A Minibinder for the C-Terminal Domain of FliG

An arginine near the end of a helix marks this site, offering a partner both a charged tip and a long hydrocarbon stem. Nearby, a second helix presents valine, methionine and isoleucine side chains. The target is the C-terminal domain of FliG, a switch protein of the bacterial flagellar motor.

Target sequence: MMFTFDDIARLTDREIQLILREVDTKDLATALKGAQPEMQDRIFSNVSERVSTMIKEEMEFSGPVRLSDVEEVQLRIVQTVRQLEEAGQITVVRGETQDVFV

The binder has 72 residues in three helices and meets the target mainly through the first.

Starting sequence: MSEKERRRREREHAVDIVANDALQILRLGGDADLAEEVIDEFLEENKDSEDREAIEEGLAETLEAGERARRR

Here is the predicted structure of the unmutated complex.
Amino acid sequence: MMFTFDDIARLTDREIQLILREVDTKDLATALKGAQPEMQDRIFSNVSERVSTMIKEEMEFSGPVRLSDVEEVQLRIVQTVRQLEEAGQITVVRGETQDVFV
Amino acid sequence: MSEKERRRREREHAVDIVANDALQILRLGGDADLAEEVIDEFLEENKDSEDREAIEEGLAETLEAGERARRR
């Protein structure tokens, strides 16, 4: 079982902010182009209105991107999440199994 | 959750948002003056807070971690 980029939406605000401090803003914008709306909302609720506007503008103005570029960036961010989990800063209660949490 | 614990979590959340805000500003446009202004305004708003030292430490820690990540 693997943790995907969209699974980040299930983390707490604190955990999402730990991820945000590790991620480049342009990479974040690229990854969000391929994310579900729920995931986008979680990220935007964890930054200021100013920064959310900046990210949305970057997503719009960067133009079309290759799906492989989006997937590569998302995978890099997921690797960062795994590193934070290994360091004990993020807790993914389900680990590698299917979710029974609400 | 106690009221004291709730206030602490809200403060930590605000610190995280401000620090990440500055980092994202730097990473997207490189506007160091704006990023610094955001931090300075937050610190000025909290200069009389009993948690001032924890706020400053949290900001410095988050900004330092973000700087290390930017190398990649």
């Amino acid at each position: 079982m693997m943790f995907t980029f969209d699974d980040i939406a299930r983390l707490t605000d604190r955990e999402i902010q730990l991820i945000l401090r590790e991620v480049d803003t342009k990479d974040l914008a690229t990854a969000l182009k391929g994310a579900q709306p729920e995931m986008q909302d979680r990220i935007f609720s964890n930054v200021s209105e100013r920064v959310s506007t900046m990210i949305k503008e970057e997503m719009e103005f960067s133009g079309p991107v290759r799906l492989s570029d989006v997937e590569e960036v998302q995978l890099r961010i997921v690797q960062t999440v795994r590193q934070l989990e290994e360091a004990g800063q993020i807790t993914v209660v389900r680990g590698e199994t299917q979710d029974v949490f609400v | 959750m106690s009221e004291k614990e709730r206030r602490r979590r809200e403060r930590e959340h605000a610190v995280d948002i401000v620090a990440n805000d500055a980092l994202q500003i730097l990473r997207l446009g490189g506007d160091a003056d704006l990023a610094e202004e955001v931090i300075d305004e937050f610190l000025e708003e909290n200069k009389d807070s009993e948690d001032r030292e924890a706020i400053e430490e949290g900001l410095a820690e988050t900004l330092e971690a973000g700087e290390r990540a930017r190398r990649r």

Every binding outcome here is computed from a predicted structure; nothing is measured. Each mutant is made from the running best, initially the starting design, and compared with it. All replacements are in the binder.

1. Gln24Met replaces a first-helix glutamine that hydrogen-bonds to the target's Thr25 and Leu20 backbone and touches its Val51. Predicted binding is improved, and the mutant becomes the running best. Methionine gives up those bonds and lies against target Thr25, Val47 and Val51, suggesting that this partly nonpolar spot suits a flexible hydrophobic chain.

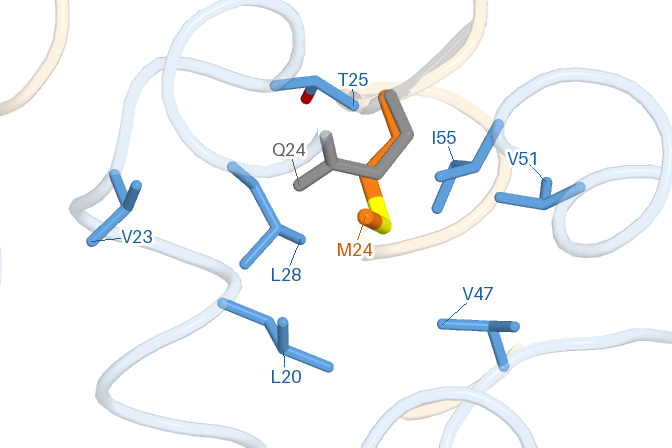
Gln24Met near target Thr25, Val47 and Val51, with the old side chain gray, the new one orange and target residues blue. Here and below, any dashes link polar atoms that lie close in one sampled model; the text follows the consensus of the predictions, so the two can differ.

2. Met24Tyr, Leu28Met and Leu34Arg alter the new methionine, a leucine spanning target Thr25, Lys26, Met54 and Glu58, and a leucine against target Arg50. The predicted effect is strongly negative. No reliable binding arrangement emerges, so crowding by tyrosine and repulsion between arginines are only possibilities.

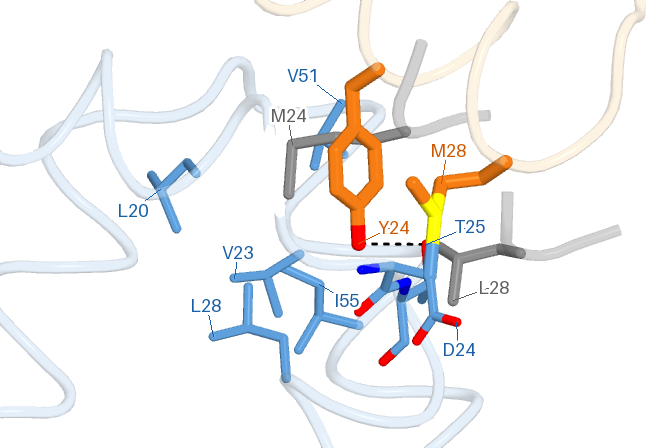
Met24Tyr and Leu28Met near target Leu20, Thr25, Val51 and Ile55.

3. Asp16Tyr and Asp21Thr remove two first-helix carboxylates. The former pairs with target Arg14 and touches Gln17; the latter hydrogen-bonds to target Ser48 and touches Val51. Predicted binding is greatly reduced. The binder cannot be placed with confidence, and the loss of polar anchors is a plausible but unconfirmed cause.

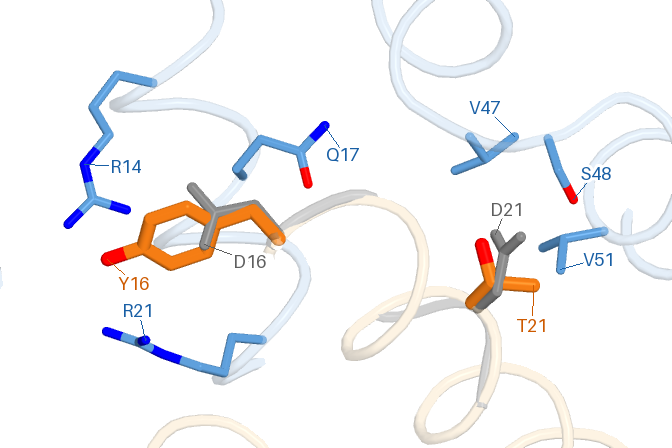
Asp16Tyr and Asp21Thr, overlaid on the earlier pose, near target Arg14, Gln17 and Ser48.

4. Arg9Glu, Ile17Val and Gly29Ser change peripheral first-helix residues, of which only Ile17 grazes the target, at Gln17 and Asn46. The predicted effect is positive, and all three are carried forward. Val17 brushes target Gln17, Ser29 brushes target Met54, and binder Asn20 gains contact with target Leu20. The helix may sit better, but these small changes explain little.

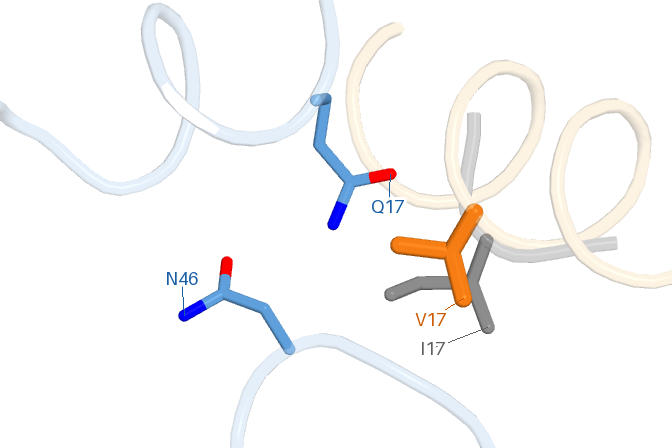
Ile17Val near target Gln17 and Asn46.

5. Ala65Phe enlarges a third-helix residue resting on target Arg21, the site's prominent arginine. Predicted binding is reduced. The ring finds no lasting partner, while binder Asn20 and Ala69 lose target Leu20 and Glu22, respectively. A methyl group probably fits where a ring cannot.

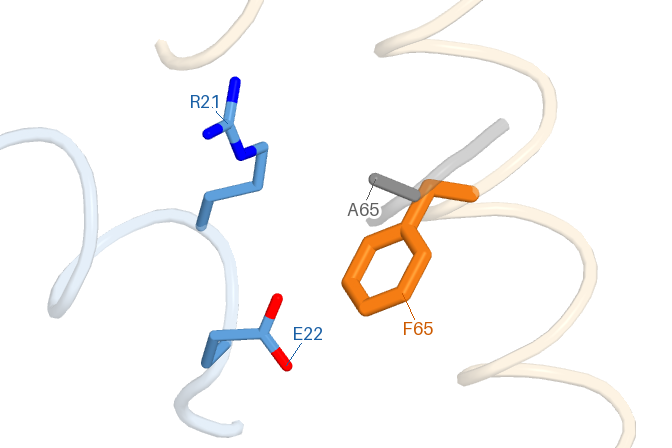
Ala65Phe near target Arg21 and Glu22.

6. Asp16Ser and Leu34Tyr replace residues lying against target Gln17 and Arg50, respectively. Predicted binding is essentially unchanged, and neither is kept. Serine hydrogen-bonds to Gln17, and tyrosine only grazes Arg50, which binder Val38 now touches. Binder Asn20 loses target Leu20, so gains and losses may cancel.

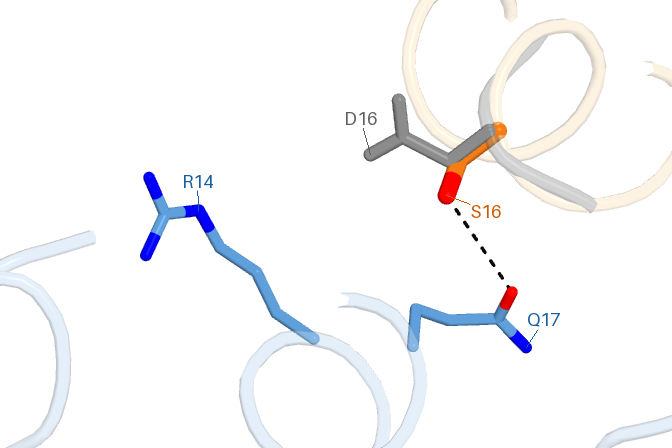
Asp16Ser near target Arg14 and Gln17.

7. Val18Ala and Leu26Ile affect first-helix residues with no persistent target contact. The pair improves predicted binding and joins the running best. Neither new side chain engages the target, so the contacts leave this gain unexplained.

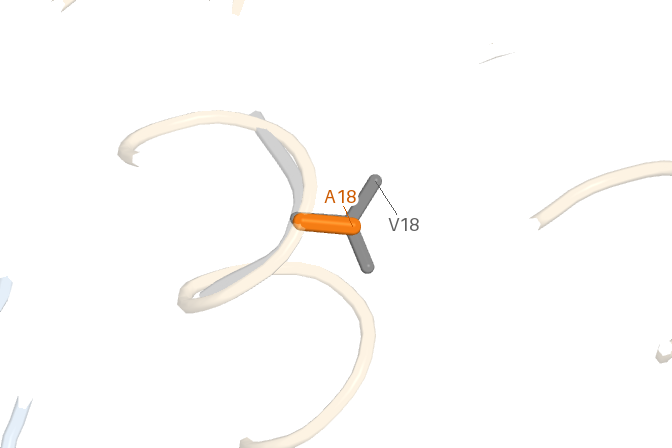
Val18Ala, with no target residue near enough to draw.

8. Glu37Lys and Arg52Lys lie away from the interface, while Thr62Trp replaces a third-helix threonine that just reaches target Arg21. Predicted binding is greatly improved, and all three are retained. Tryptophan covers target Gln17, Leu18 and Arg21, whereas the lysines make no lasting contact. A broad ring burying leucine and the stems of polar residues is the likeliest reason, although no mutant isolates it.

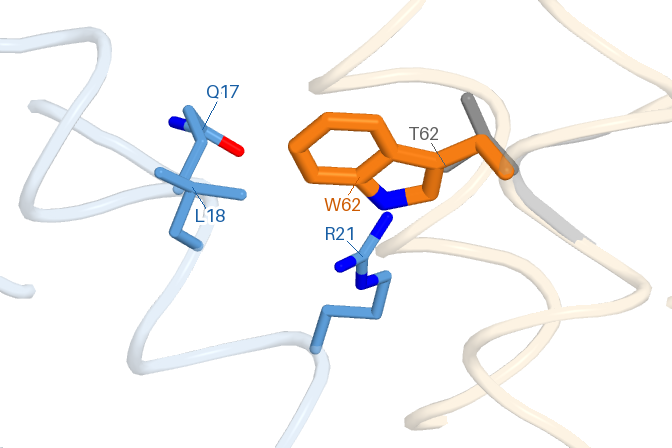
Thr62Trp near target Gln17, Leu18 and Arg21.

9. His13Lys, Val17Ile and Gly66Ala change a histidine against target Asp13 and Gln17, a valine skimming target Gln17, Asn46 and Ser48, and a glycine grazing target Arg21. The predicted effect is strongly negative. Lysine forms a salt bridge with Asp13, isoleucine meets target Val47, and alanine meets Arg21. However, binder Leu28, Ala65 and Ala69 lose target Lys26, Arg21 and Glu22, respectively, so the added bulk may shift the helices.

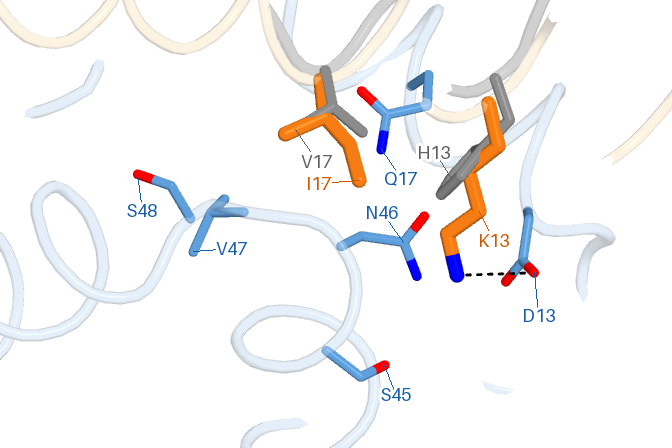
His13Lys and Val17Ile near target Asp13, Gln17 and Val47.

10. Met24Ala and Leu28Thr shorten side chains that together cover target Thr25, Lys26, Val47, Val51, Met54, Ile55 and Glu58, while Arg72Lys alters a salt-bridge partner of target Glu22. A large reduction in predicted binding follows. Alanine reaches only Val51, threonine bonds to Thr25 and touches Met54, and the bridge to Glu22 disappears. Binder Arg27 also loses hydrogen bonds to the target backbone. Thinner hydrophobic coverage probably contributes.

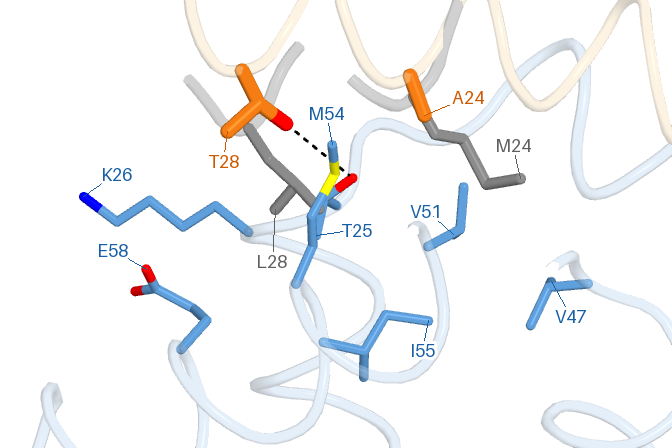
Leu28Thr and Met24Ala near target Thr25, Val51 and Met54.

11. Ala69Ser adds a hydroxyl to a third-helix residue touching target Glu22. Predicted binding is reduced. Serine keeps the contact and adds a hydrogen bond, but binder Arg72 loses its salt bridge to the same glutamate. The new bond may displace a more valuable interaction.

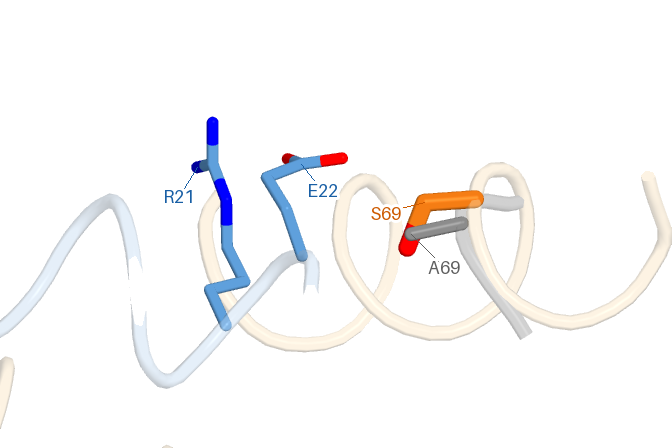
Ala69Ser near target Arg21 and Glu22.

12. Ile25Phe and Arg72Phe replace an isoleucine against target Met54 and the arginine paired with target Glu22. Predicted binding is sharply reduced. Phe25 touches target Arg50 and Met54, but Phe72 has no partner, and binder Asp21, Leu28 and Leu34 each lose an interaction. Both the missing charge pair and disturbance by the larger ring at 25 could contribute.

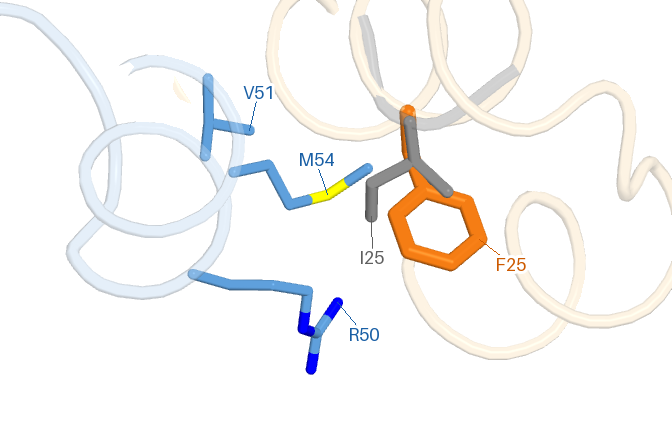
Ile25Phe near target Arg50, Val51 and Met54.

13. Met24Tyr, Leu28Thr and Trp62Ile alter the pair covering target Thr25, Val51 and Met54, and the ring over target Gln17, Leu18 and Arg21. The predicted effect is large and negative. Tyrosine hydrogen-bonds to the target backbone at Leu20 and Val23, but threonine retains only Thr25 and Met54, and isoleucine only Arg21. New polar bonds apparently fail to repay the lost packing.

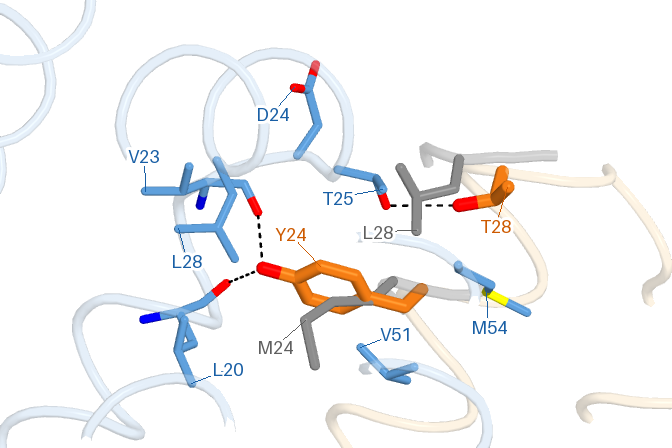
Met24Tyr and Leu28Thr near target Leu20, Val23, Thr25 and Met54.

14. Glu12Ile, Arg27Leu and Ala65Gly replace an unengaged glutamate, an arginine bonded to the target backbone at Leu20, Arg21 and Val23, and the alanine on target Arg21. Predicted binding is greatly reduced. Leucine touches target Thr25 but cannot supply those bonds. Isoleucine grazes target Arg14, glycine's backbone bonds to Arg21, and binder Trp62 loses target Gln17 and Leu18. Arg27 probably matters because it caps exposed carbonyls at a helix end, though its effect is not isolated.

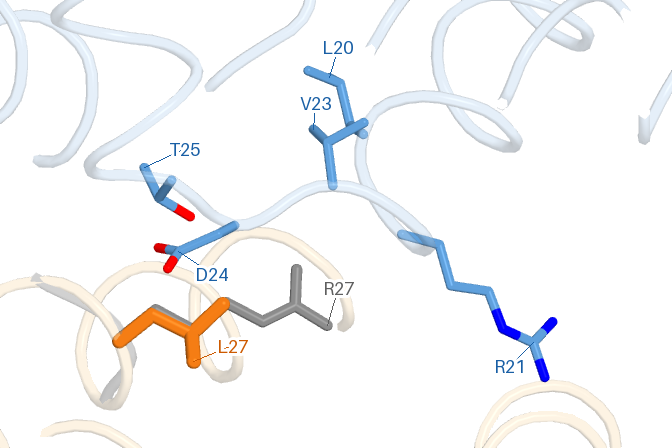
Arg27Leu near target Leu20, Arg21, Val23 and Thr25.

15. Asp16Leu, Asn20Gln and Arg27Leu change the aspartate against target Gln17, an asparagine bonded to that glutamine's backbone and side chain, and the capping arginine. Together they have a strongly negative predicted effect. No dependable model of the complex results, perhaps because too many orienting hydrogen bonds are disturbed at once.

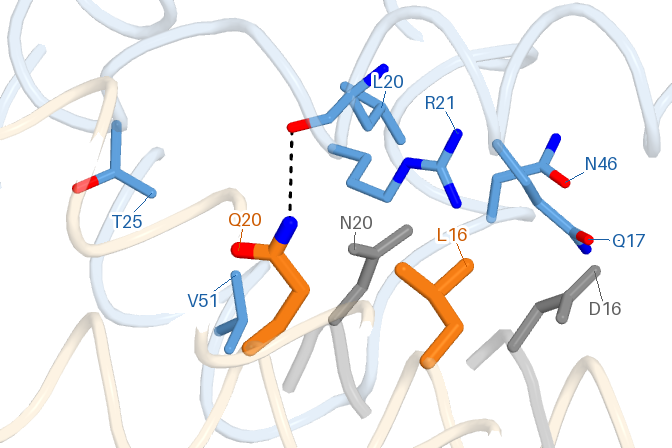
Asn20Gln and Asp16Leu near target Gln17, Leu20 and Arg21.

16. Glu12Tyr and Met24Phe put rings in place of the unengaged glutamate and the methionine on target Thr25, Val47 and Val51. Predicted binding is much reduced. Tyrosine only brushes target Arg14. Phenylalanine gains the target's Leu20, Leu28 and Ile55 but loses Val47, while binder Asn20 and Leu28 each shed a contact. A rigid ring may fit only by displacing its neighbors.

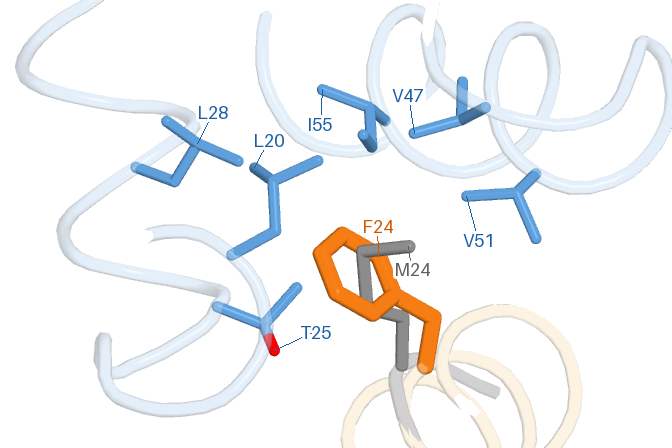
Met24Phe near target Leu20, Thr25, Val47, Val51 and Ile55.

17. Asn20Ile and Ile25Phe replace the asparagine that bonds to target Gln17 and touches Leu20 and Arg21, and the isoleucine on target Met54. The predicted effect is strongly negative, and the binder's placement is uncertain. Isoleucine cannot reproduce the amide's hydrogen bonds, but Ile25Phe also occurs in mutant 12, so either could be responsible.

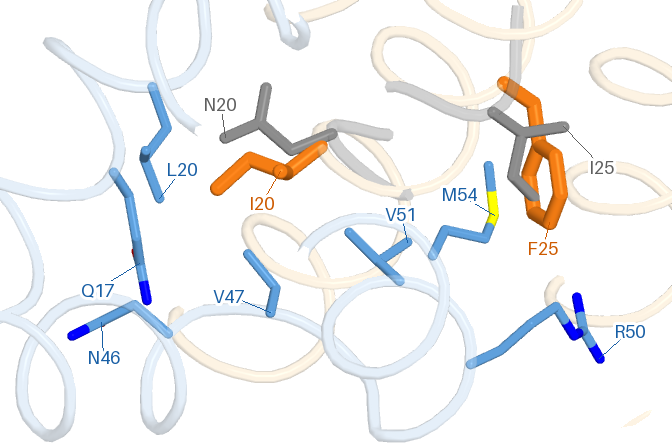
Asn20Ile and Ile25Phe near target Gln17, Leu20, Arg50 and Met54.

The best design overall is mutant 8, with a confidently modelled interface and predicted binding greatly improved over the start. It carries Arg9Glu, Ile17Val, Val18Ala, Gln24Met, Leu26Ile, Gly29Ser, Glu37Lys, Arg52Lys and Thr62Trp.

Final sequence: MSEKERRREEREHAVDVAANDALMIIRLSGDADLAEKVIDEFLEENKDSEDKEAIEEGLAEWLEAGERARRR

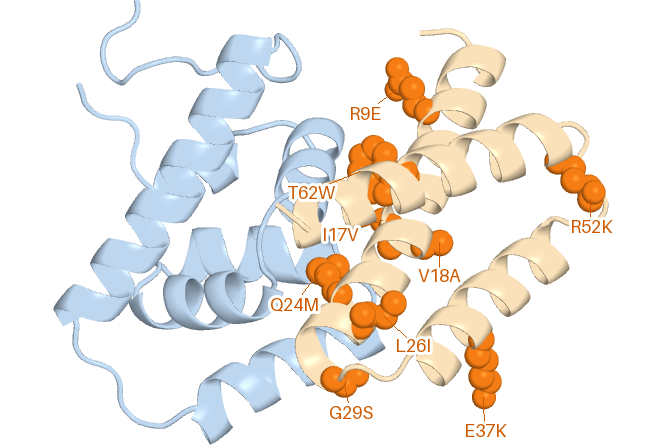
The final complex, with the target pale blue, the binder pale orange and side chains that differ from the start as orange spheres.

The predictions favor a first helix that combines aliphatic packing with well-placed polar groups. Binder Met24, Ile25 and Leu28 cover the target surface around Thr25, Val47, Val51 and Met54. Around them, the amide of Asn20 bonds to target Gln17, the carboxylate of Asp21 to target Ser48, and Arg27 to the target backbone at Leu20, Arg21 and Val23. Among these positions, only the preference for methionine over glutamine at 24 is tested alone; the rest is inferred from combined replacements.

On the third helix, the predictions favor a broad aromatic residue at 62 over target Gln17, Leu18 and Arg21, and small alanines at 65 and 69, followed by a terminal Arg72 paired with target Glu22. They disfavor phenylalanine at 65 and serine at 69, as well as mutants that put rings at 24 or 25, shorten 24 or 28, or remove the polar anchors. An added contact is a poor guide to predicted binding when it comes at the expense of established ones.